# A nanobody against a tRNA(Ile)-lysidine synthase domain

The target is a tRNA(Ile)-lysidine synthase substrate-binding domain-containing protein from Cellulomonadaceae, possibly just one domain of it: MVVDVRVLAGALDAVRRRALRLAAVQAGCPAGSLHRVHVLALDALVVDWHGQGPVDLPGGVAARRACGRLFLGPAGPEHDGRQER

The starting binder is a nanobody, numbered sequentially along its chain: EVQLVESGGGLVQAGESLRLSCAASGSISNVLFMGWYRQPPGKQREGVAAIDFEGFRSYAESVKGRFAISKANAKNTVYLQMNSLRPEDTAVYYCKVTGVSGFYWGQGTQVTVSS

This is the structural model for those sequences.
């Protein structure tokens, strides 16, 4: 699952976070295991970017930011994403 | 491929109402949300109201209780009802459609609220 960070930039917090939750579920997170703490950690990759490392999500999913994109998928390299910064 | 056409802007007096419309033509896959942004004179563009694919509505704090977003799914159209307008609501208002892989902006419609 790949999301361009710019599609979320400037969006209101509530709809941005709902969109990020959807992306995580589509990447394989069990919806019932995905809580506010996970969504807020994921949201920080968009709105509070400091070059931080991957966010661990339920269901063996990880999210990372590289080159203005979010990559969500199984822990490890992303299928469709760039790996460099 | 997707074009957004805003309408309904204009000049009104404080306390009056306007209704903005945004019609989307074409298609964008996996729409996440649609919404309205505004750019006040000399300021950065800011989010005003959004409605997601499930119908969840969100508003900027400065417009809660005065503005209402809605959509007509069959027409790919989103509306912004703006009541109790204030001079600080003066801005160019933009429609945006946001999908997983991209987004589209409208050209903008001017809203001017005189005291």
């Amino acid at each position: 699952m790949v999301v361009d960070v710019r599609v979320l930039a400037g969006a209101l917090d509530a709809v941005r976070r709902r969109a990020l939750r959807l992306a995580a579920v589509q990447a394989g997170c069990p919806a019932g295991s995905l809580h506010r703490v996970h969504v807020l950690a994921l949201d920080a990759l968009v709105v509070d970017w400091h070059g931080q490392g991957p966010v661990d999500l339920p269901g063996g999913v990880a999210a990372r930011r590289a080159c203005g994109r979010l990559f969500l998928g199984p822990a490890g390299p992303e299928h469709d994403g760039r790996q460099e910064r | 491929e997707v074009q957004l056409v805003e309408s309904g802007g204009g000049l009104v007096q404080a306390g009056e109402s306007l209704r903005l419309s945004c019609a989307a033509s074409g298609s964008i896959s996996n729409v996440l949300f649609m919404g309205w942004y505004r750019q006040p004179p000399g300021k950065q563009r800011e989010g005003v109201a959004a409605i997601d694919f499930e119908g969840f509505r969100s508003y900027a704090e400065s417009v809660k209780g005065r503005f209402a977003i809605s959509k007509a799914n069959a027409k790919n159209t989103v509306y912004l009802q703006m009541n109790s307008l204030r001079p600080e609501d003066t801005a160019v208002y933009y429609c945006k459609v946001t999908g997983v892989s991209g987004f589209y902006w409208g050209q903008g419609t001017q809203v001017t609220v005189s005291s």

The target's site runs from a strand, Met1 to Asp4, through a short helix carrying Val7 and Leu8, to a loop holding Ala11 and Leu12. Another helix follows, presenting Ala14, Val15, Arg18, Ala19 and Leu22. All structures here are computed, as is every verdict on whether a mutation strengthens binding, weakens it or leaves it alone. Each mutant is built on the best design so far, the current lead, and compared with it.

## CDR1 and CDR2 against the helices

The binder's Phe33 rests on target Leu8, Ala11, Val15 and Ala19, and its Phe56 on target Ala14 and Arg18. What happens with p.Phe33Met and p.Phe56Asp together? The mutant ranks far lower, with no reliable docking. Losing both rings probably strips away hydrophobic contact, though the blame cannot be divided.

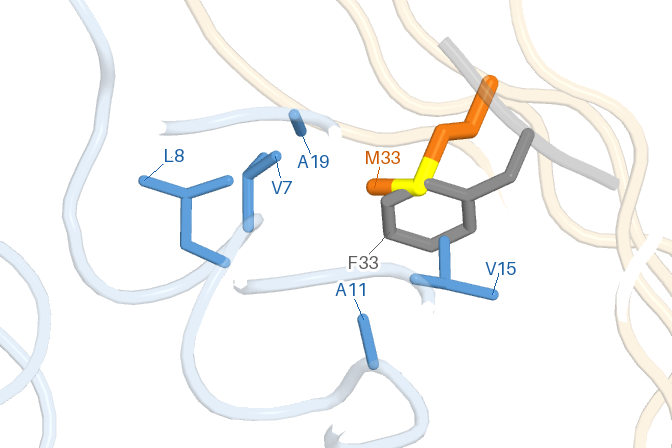
Binder p.Phe33Met near target Leu8, Ala11, Val15 and Ala19, with the old side chain gray, the new one orange and the target's residues blue. These views use one predicted model apiece and draw its polar contacts as dashes; the discussion ignores those that don't recur across predictions.

How about p.Leu32Gln with p.Ala50Val, where the binder's leucine meets target Ala19 and its alanine meets target Val15? This pair ranks far lower and yields no trustworthy complex. Glutamine may be too polar for its surroundings, or valine too bulky.

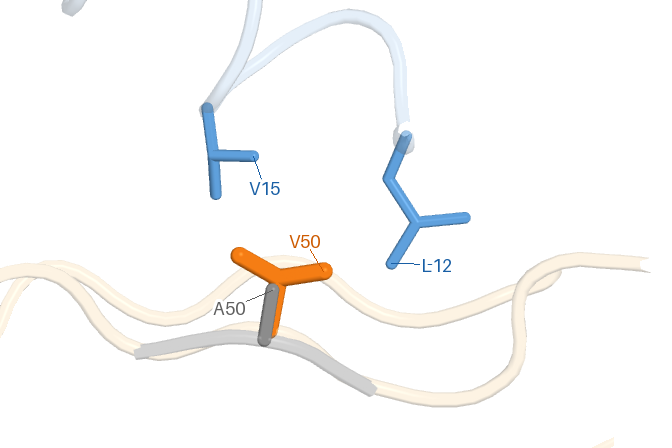
Binder p.Ala50Val, laid onto the earlier design's pose, with target Leu12 and Val15.

What does p.Leu32Phe do to that same contact with target Ala19? It ranks higher and becomes the current lead. The ring keeps Ala19 and also reaches target Val3, Leu8 and Leu22, apparently filling a hydrophobic patch that leucine only partly covers.

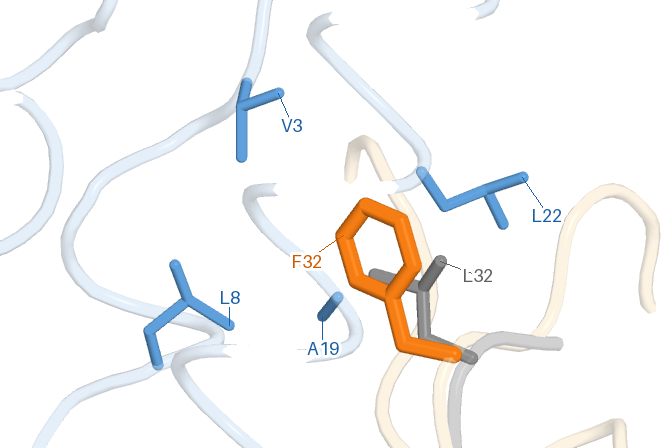
Binder p.Leu32Phe with target Val3, Leu8, Ala19 and Leu22.

Suppose p.Phe32Leu reverses that change, while p.Phe33Tyr adds a hydroxyl to the ring over target Ala11 and Val15: where does the mutant land? Far lower, without a dependable pose. The starting design docks with Leu32, so suspicion falls on Tyr33, whose hydroxyl may be poorly accommodated among nonpolar side chains.

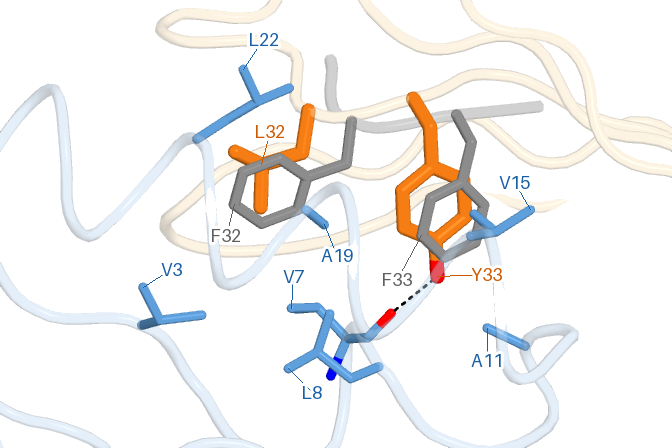
Binder p.Phe33Tyr and p.Phe32Leu with target Val3, Leu8, Ala11, Val15, Ala19 and Leu22.

What if p.Phe33Gly removes that ring, and p.Ser101Lys replaces a CDR3 serine that grazes target Asp4 and Val7? The ranking falls steeply, and no convincing complex forms. A cavity at binder position 33 is a plausible cause, although the lysine may contribute.

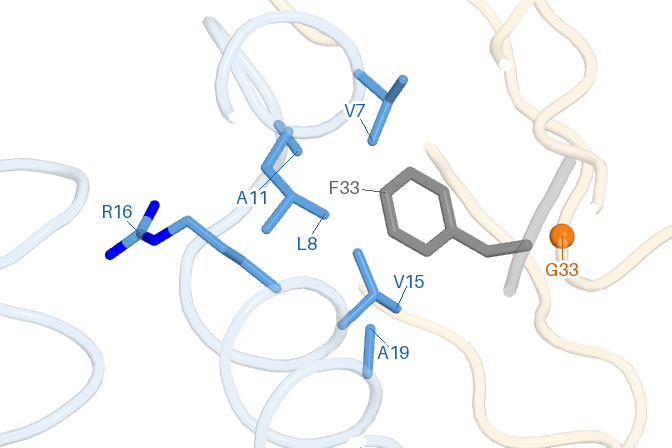
Binder p.Phe33Gly, laid onto the earlier design's pose, with target Leu8, Ala11, Val15 and Ala19.

## CDR3 and the hydrophobic face beside it

The binder's Gly99 only brushes target Val7. How does p.Gly99Arg fare? It ranks lower. Arginine makes the same faint contact, so the interface offers no clear explanation.

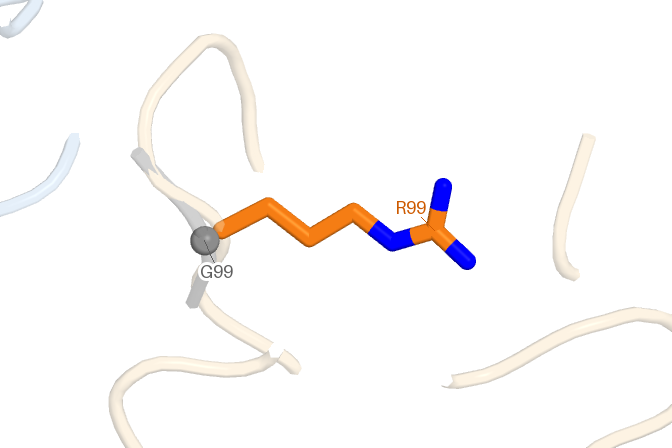
Binder p.Gly99Arg, with no target residue close enough to be drawn.

Return to the binder rings over target Val15 and Arg18: what comes of p.Phe33Met with p.Phe56Leu? The mutant ranks far lower, its placement uncertain. Both replacements are hydrophobic, which suggests that at least one of these positions also needs the size or flat shape of a ring.

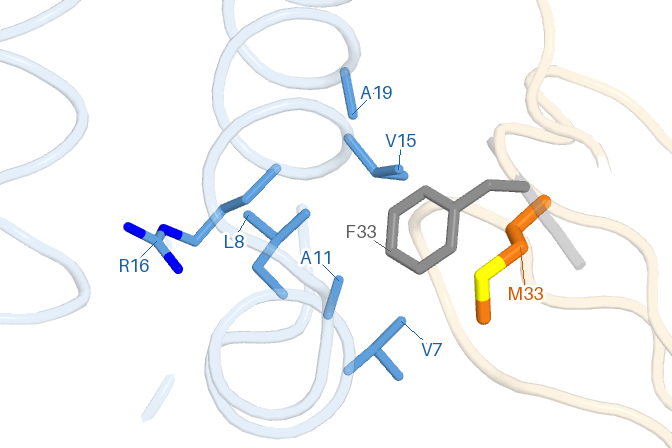
Binder p.Phe33Met with target Leu8, Ala11, Val15 and Ala19.

And p.Phe32Ile, at the ring spanning target Val3, Leu8, Ala19 and Leu22? Alone, it sends the design far down the ranking, with no credible docking. Since its isomer leucine does dock, shape seems to matter: isoleucine branches next to the backbone and may fit poorly.

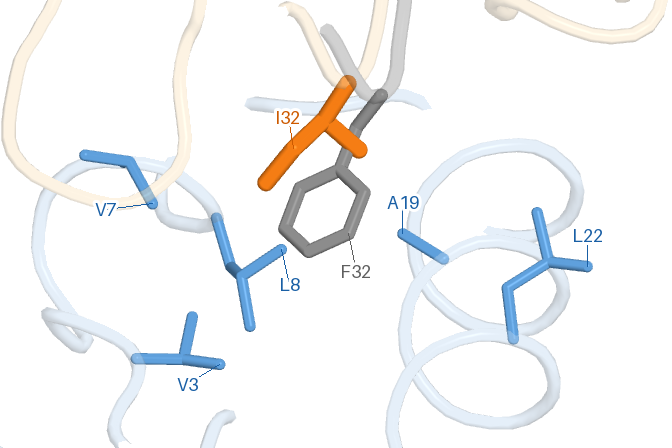
Binder p.Phe32Ile with target Val3, Leu8, Ala19 and Leu22.

The binder's Phe53 leans on target Leu22, while its Ser101 skims target Asp4 and Val7. What follows from p.Phe53Ile plus p.Ser101Thr? The ranking is about level, and the current lead stays. Ile53 keeps only a light touch on Leu22, and Thr101 adds a faint one on target Val2. Both positions may be forgiving, unless their effects cancel.

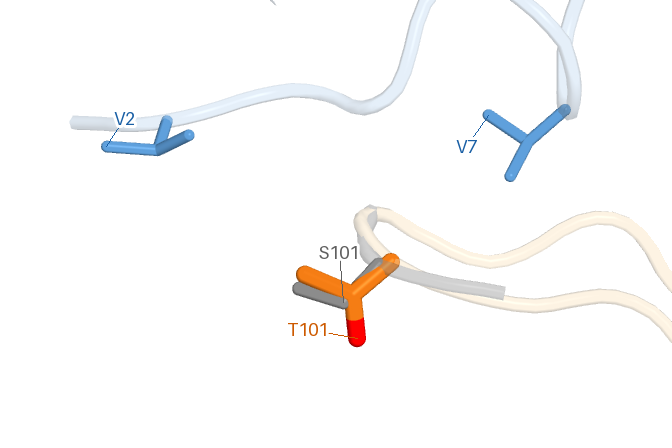
Binder p.Ser101Thr with target Val2 and Val7.

What of p.Gly102Asn, at another binder glycine that scarcely meets target Val7? It ranks about the same and is not kept. Asparagine is just as loosely engaged, so it probably adds little.

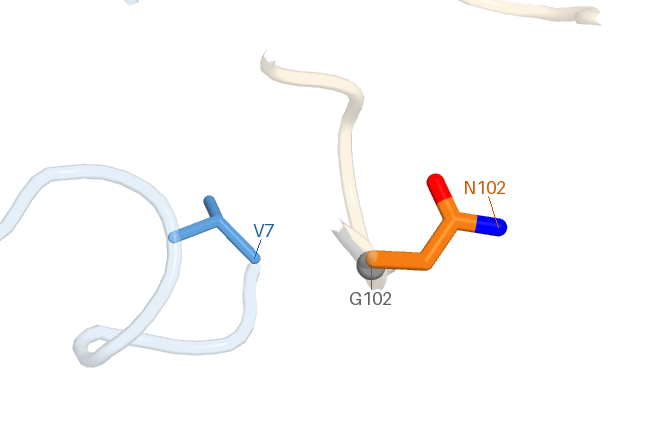
Binder p.Gly102Asn with target Val7.

The binder's Thr98 sits against target Val7. Its Val100 contacts target Met1 and Val3 and forms a backbone-to-backbone hydrogen bond with target Asp4. How do p.Thr98Ala and p.Val100Pro fare together? They rank higher, and both enter the current lead.

Ala98 largely lets go of Val7, while Pro100 keeps Met1 and the hydrogen bond but loses Val3. Elsewhere, binder Phe32 gains target Val7, and binder Phe33 gives up target Leu8 and Ala19. Proline may stiffen the loop, or alanine may make room for repacking; neither is tested alone.

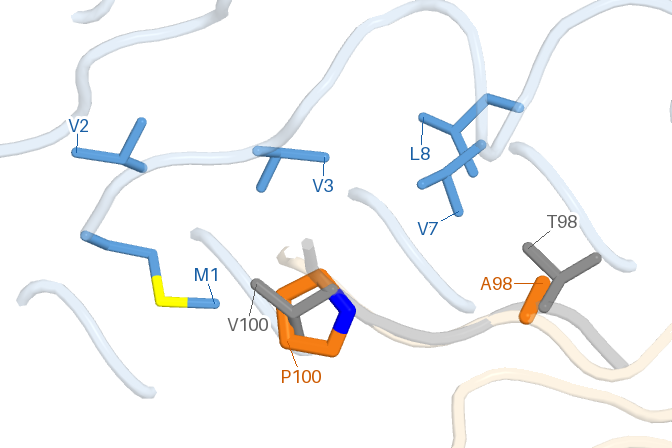
Binder p.Val100Pro and p.Thr98Ala with target Met1, Val2, Val3, Val7 and Leu8.

## The face around target Val15

The binder's Phe32 now covers target Val3, Val7, Leu8, Ala19, Leu22 and Ala23, and its Phe56 still lies on target Ala14 and Arg18. What do p.Phe32Met and p.Phe56Trp bring? A far lower rank. Trp56 adds target Val15, but Met32 retains only Ala19. Binder Phe33, Asp52 and Ser58 also lose their packing on target Ala11, Arg18 and Leu12, respectively. Lost coverage at position 32 is a likely cause, though tryptophan may disturb its neighbors too.

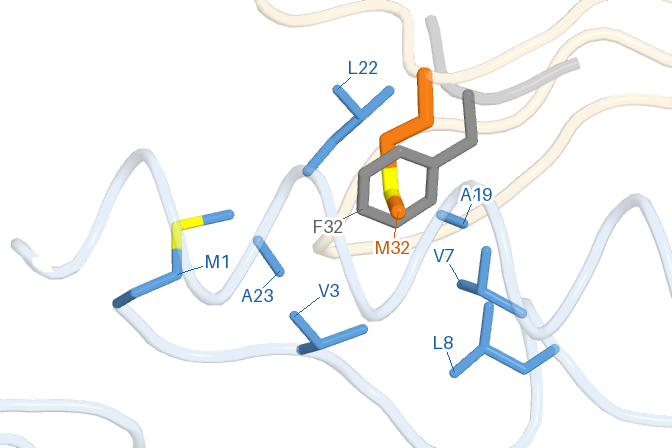
Binder p.Phe32Met with target Val3, Val7, Leu8, Ala19, Leu22 and Ala23.

With binder Phe33 now resting on target Ala11 and Val15, what does p.Phe33Trp do? The mutant ranks lower. Tryptophan keeps those partners, but target Val7 loses its contact with binder Phe32 and its backbone hydrogen bond from binder Lys96. The larger ring seems to nudge the surfaces apart.

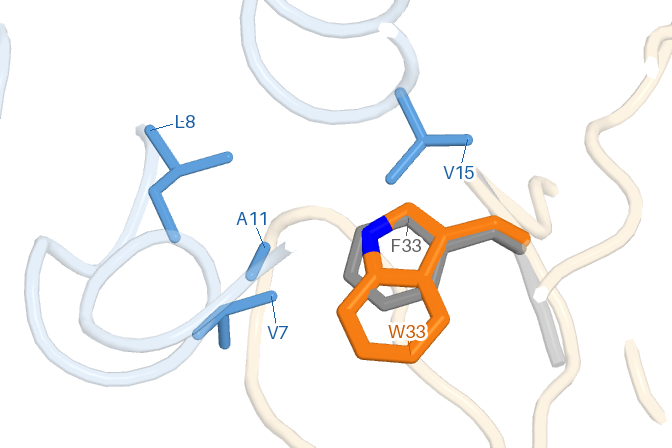
Binder p.Phe33Trp with target Val7, Leu8, Ala11 and Val15.

How does p.Ala50Tyr fare, where the binder's alanine meets target Val15? It ranks below the current lead. Tyrosine keeps Val15 and reaches target Leu12, but binder Ser58 loses Leu12 and the Lys96 hydrogen bond disappears. The added bulk probably crowds out existing contacts.

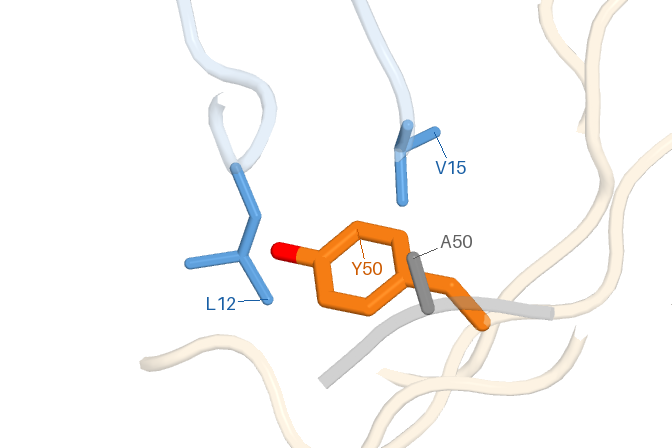
Binder p.Ala50Tyr with target Leu12 and Val15.

What happens when p.Ser58Asp replaces that binder serine beside target Leu12? The design ranks higher and takes over as the current lead. Asp58 packs against target Leu12 and Ala14 and hydrogen-bonds to the backbone of target Ala14 and Val15. These last residues begin a helix, where backbone NH groups lack helical partners, so the carboxylate likely acts as a cap.

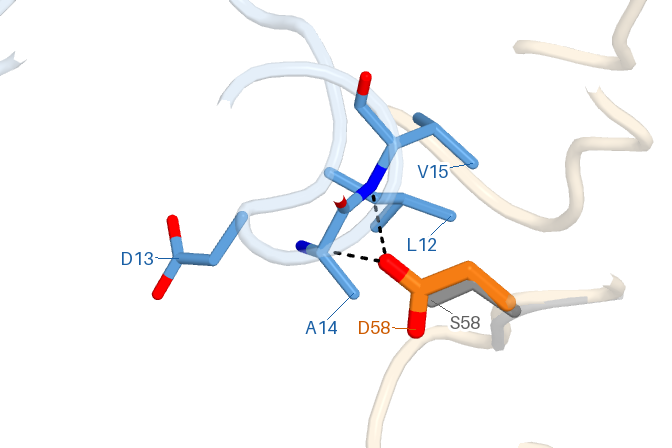
Binder p.Ser58Asp with target Leu12, Asp13, Ala14 and Val15.

## Around target Val7

The binder's Gly99 and Gly102 both lie just within reach of target Val7. What is the effect of p.Gly99Lys with p.Gly102Arg? The pair ranks higher and joins the current lead. Both new residues still only graze Val7, so contacts do not explain the gain. Nor is positive charge a sufficient explanation, since Arg99 alone ranks lower in an earlier background.

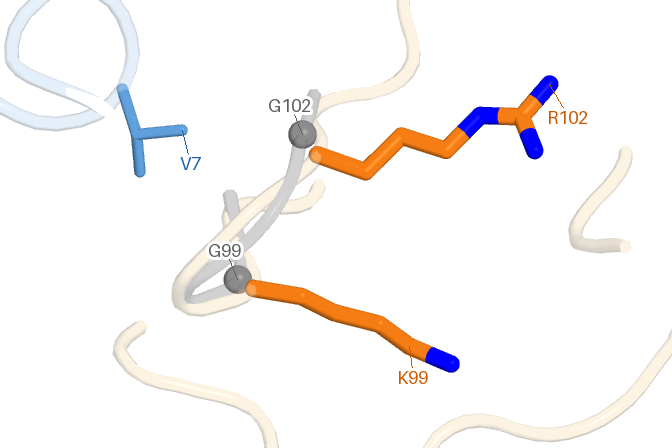
Binder p.Gly99Lys and p.Gly102Arg with target Val7.

What does p.Phe32Gly do, removing the ring from target Val3, Val7, Leu8, Ala19 and Leu22? The mutant ranks far lower. Glycine holds no stable contact, and binder Asp52 stops packing on target Arg18. As a single mutation, this argues that the ring anchors the interface.

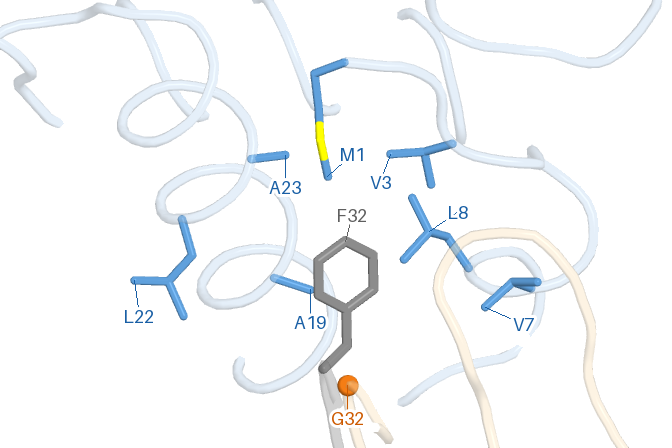
Binder p.Phe32Gly with target Val3, Val7, Leu8, Ala19 and Leu22.

## What this target wants

The best design carries p.Leu32Phe, p.Ser58Asp, p.Thr98Ala, p.Gly99Lys, p.Val100Pro and p.Gly102Arg. It ranks far higher than the start, with a confidently predicted interface: EVQLVESGGGLVQAGESLRLSCAASGSISNVFFMGWYRQPPGKQREGVAAIDFEGFRDYAESVKGRFAISKANAKNTVYLQMNSLRPEDTAVYYCKVAKPSRFYWGQGTQVTVSS

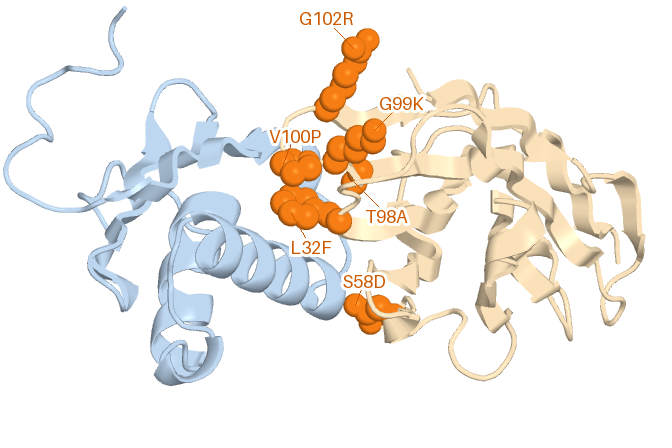
The whole final complex, with the target pale blue, the binder pale orange and side chains that differ from the start as orange spheres.

The predictions favor phenylalanine at binder position 32, spanning the target's hydrophobic patch from Val3 to Leu22, and at 33, over target Ala11 and Val15. In CDR2 they favor a small residue at 50 and an aspartate at 58 facing the start of the target helix. Binder Phe56 lies along that helix, though it is never varied alone. Binder Asp52 and Glu54 form salt bridges with target Arg18, but their importance is untested.

In CDR3, the favored model has binder Lys96, Pro100 and Ser101 hydrogen-bonded to the target backbone at Val7, Asp4 and Val2, respectively, while binder Phe103 packs on target Arg6 and Val7. Ala98 with Pro100, and Lys99 with Arg102, are supported only as pairs.

For predicted binding, the changes to avoid are a smaller or β-branched side chain at binder position 32, any of the tried substitutes for Phe33, a bulky ring at 50, and arginine introduced alone at 99.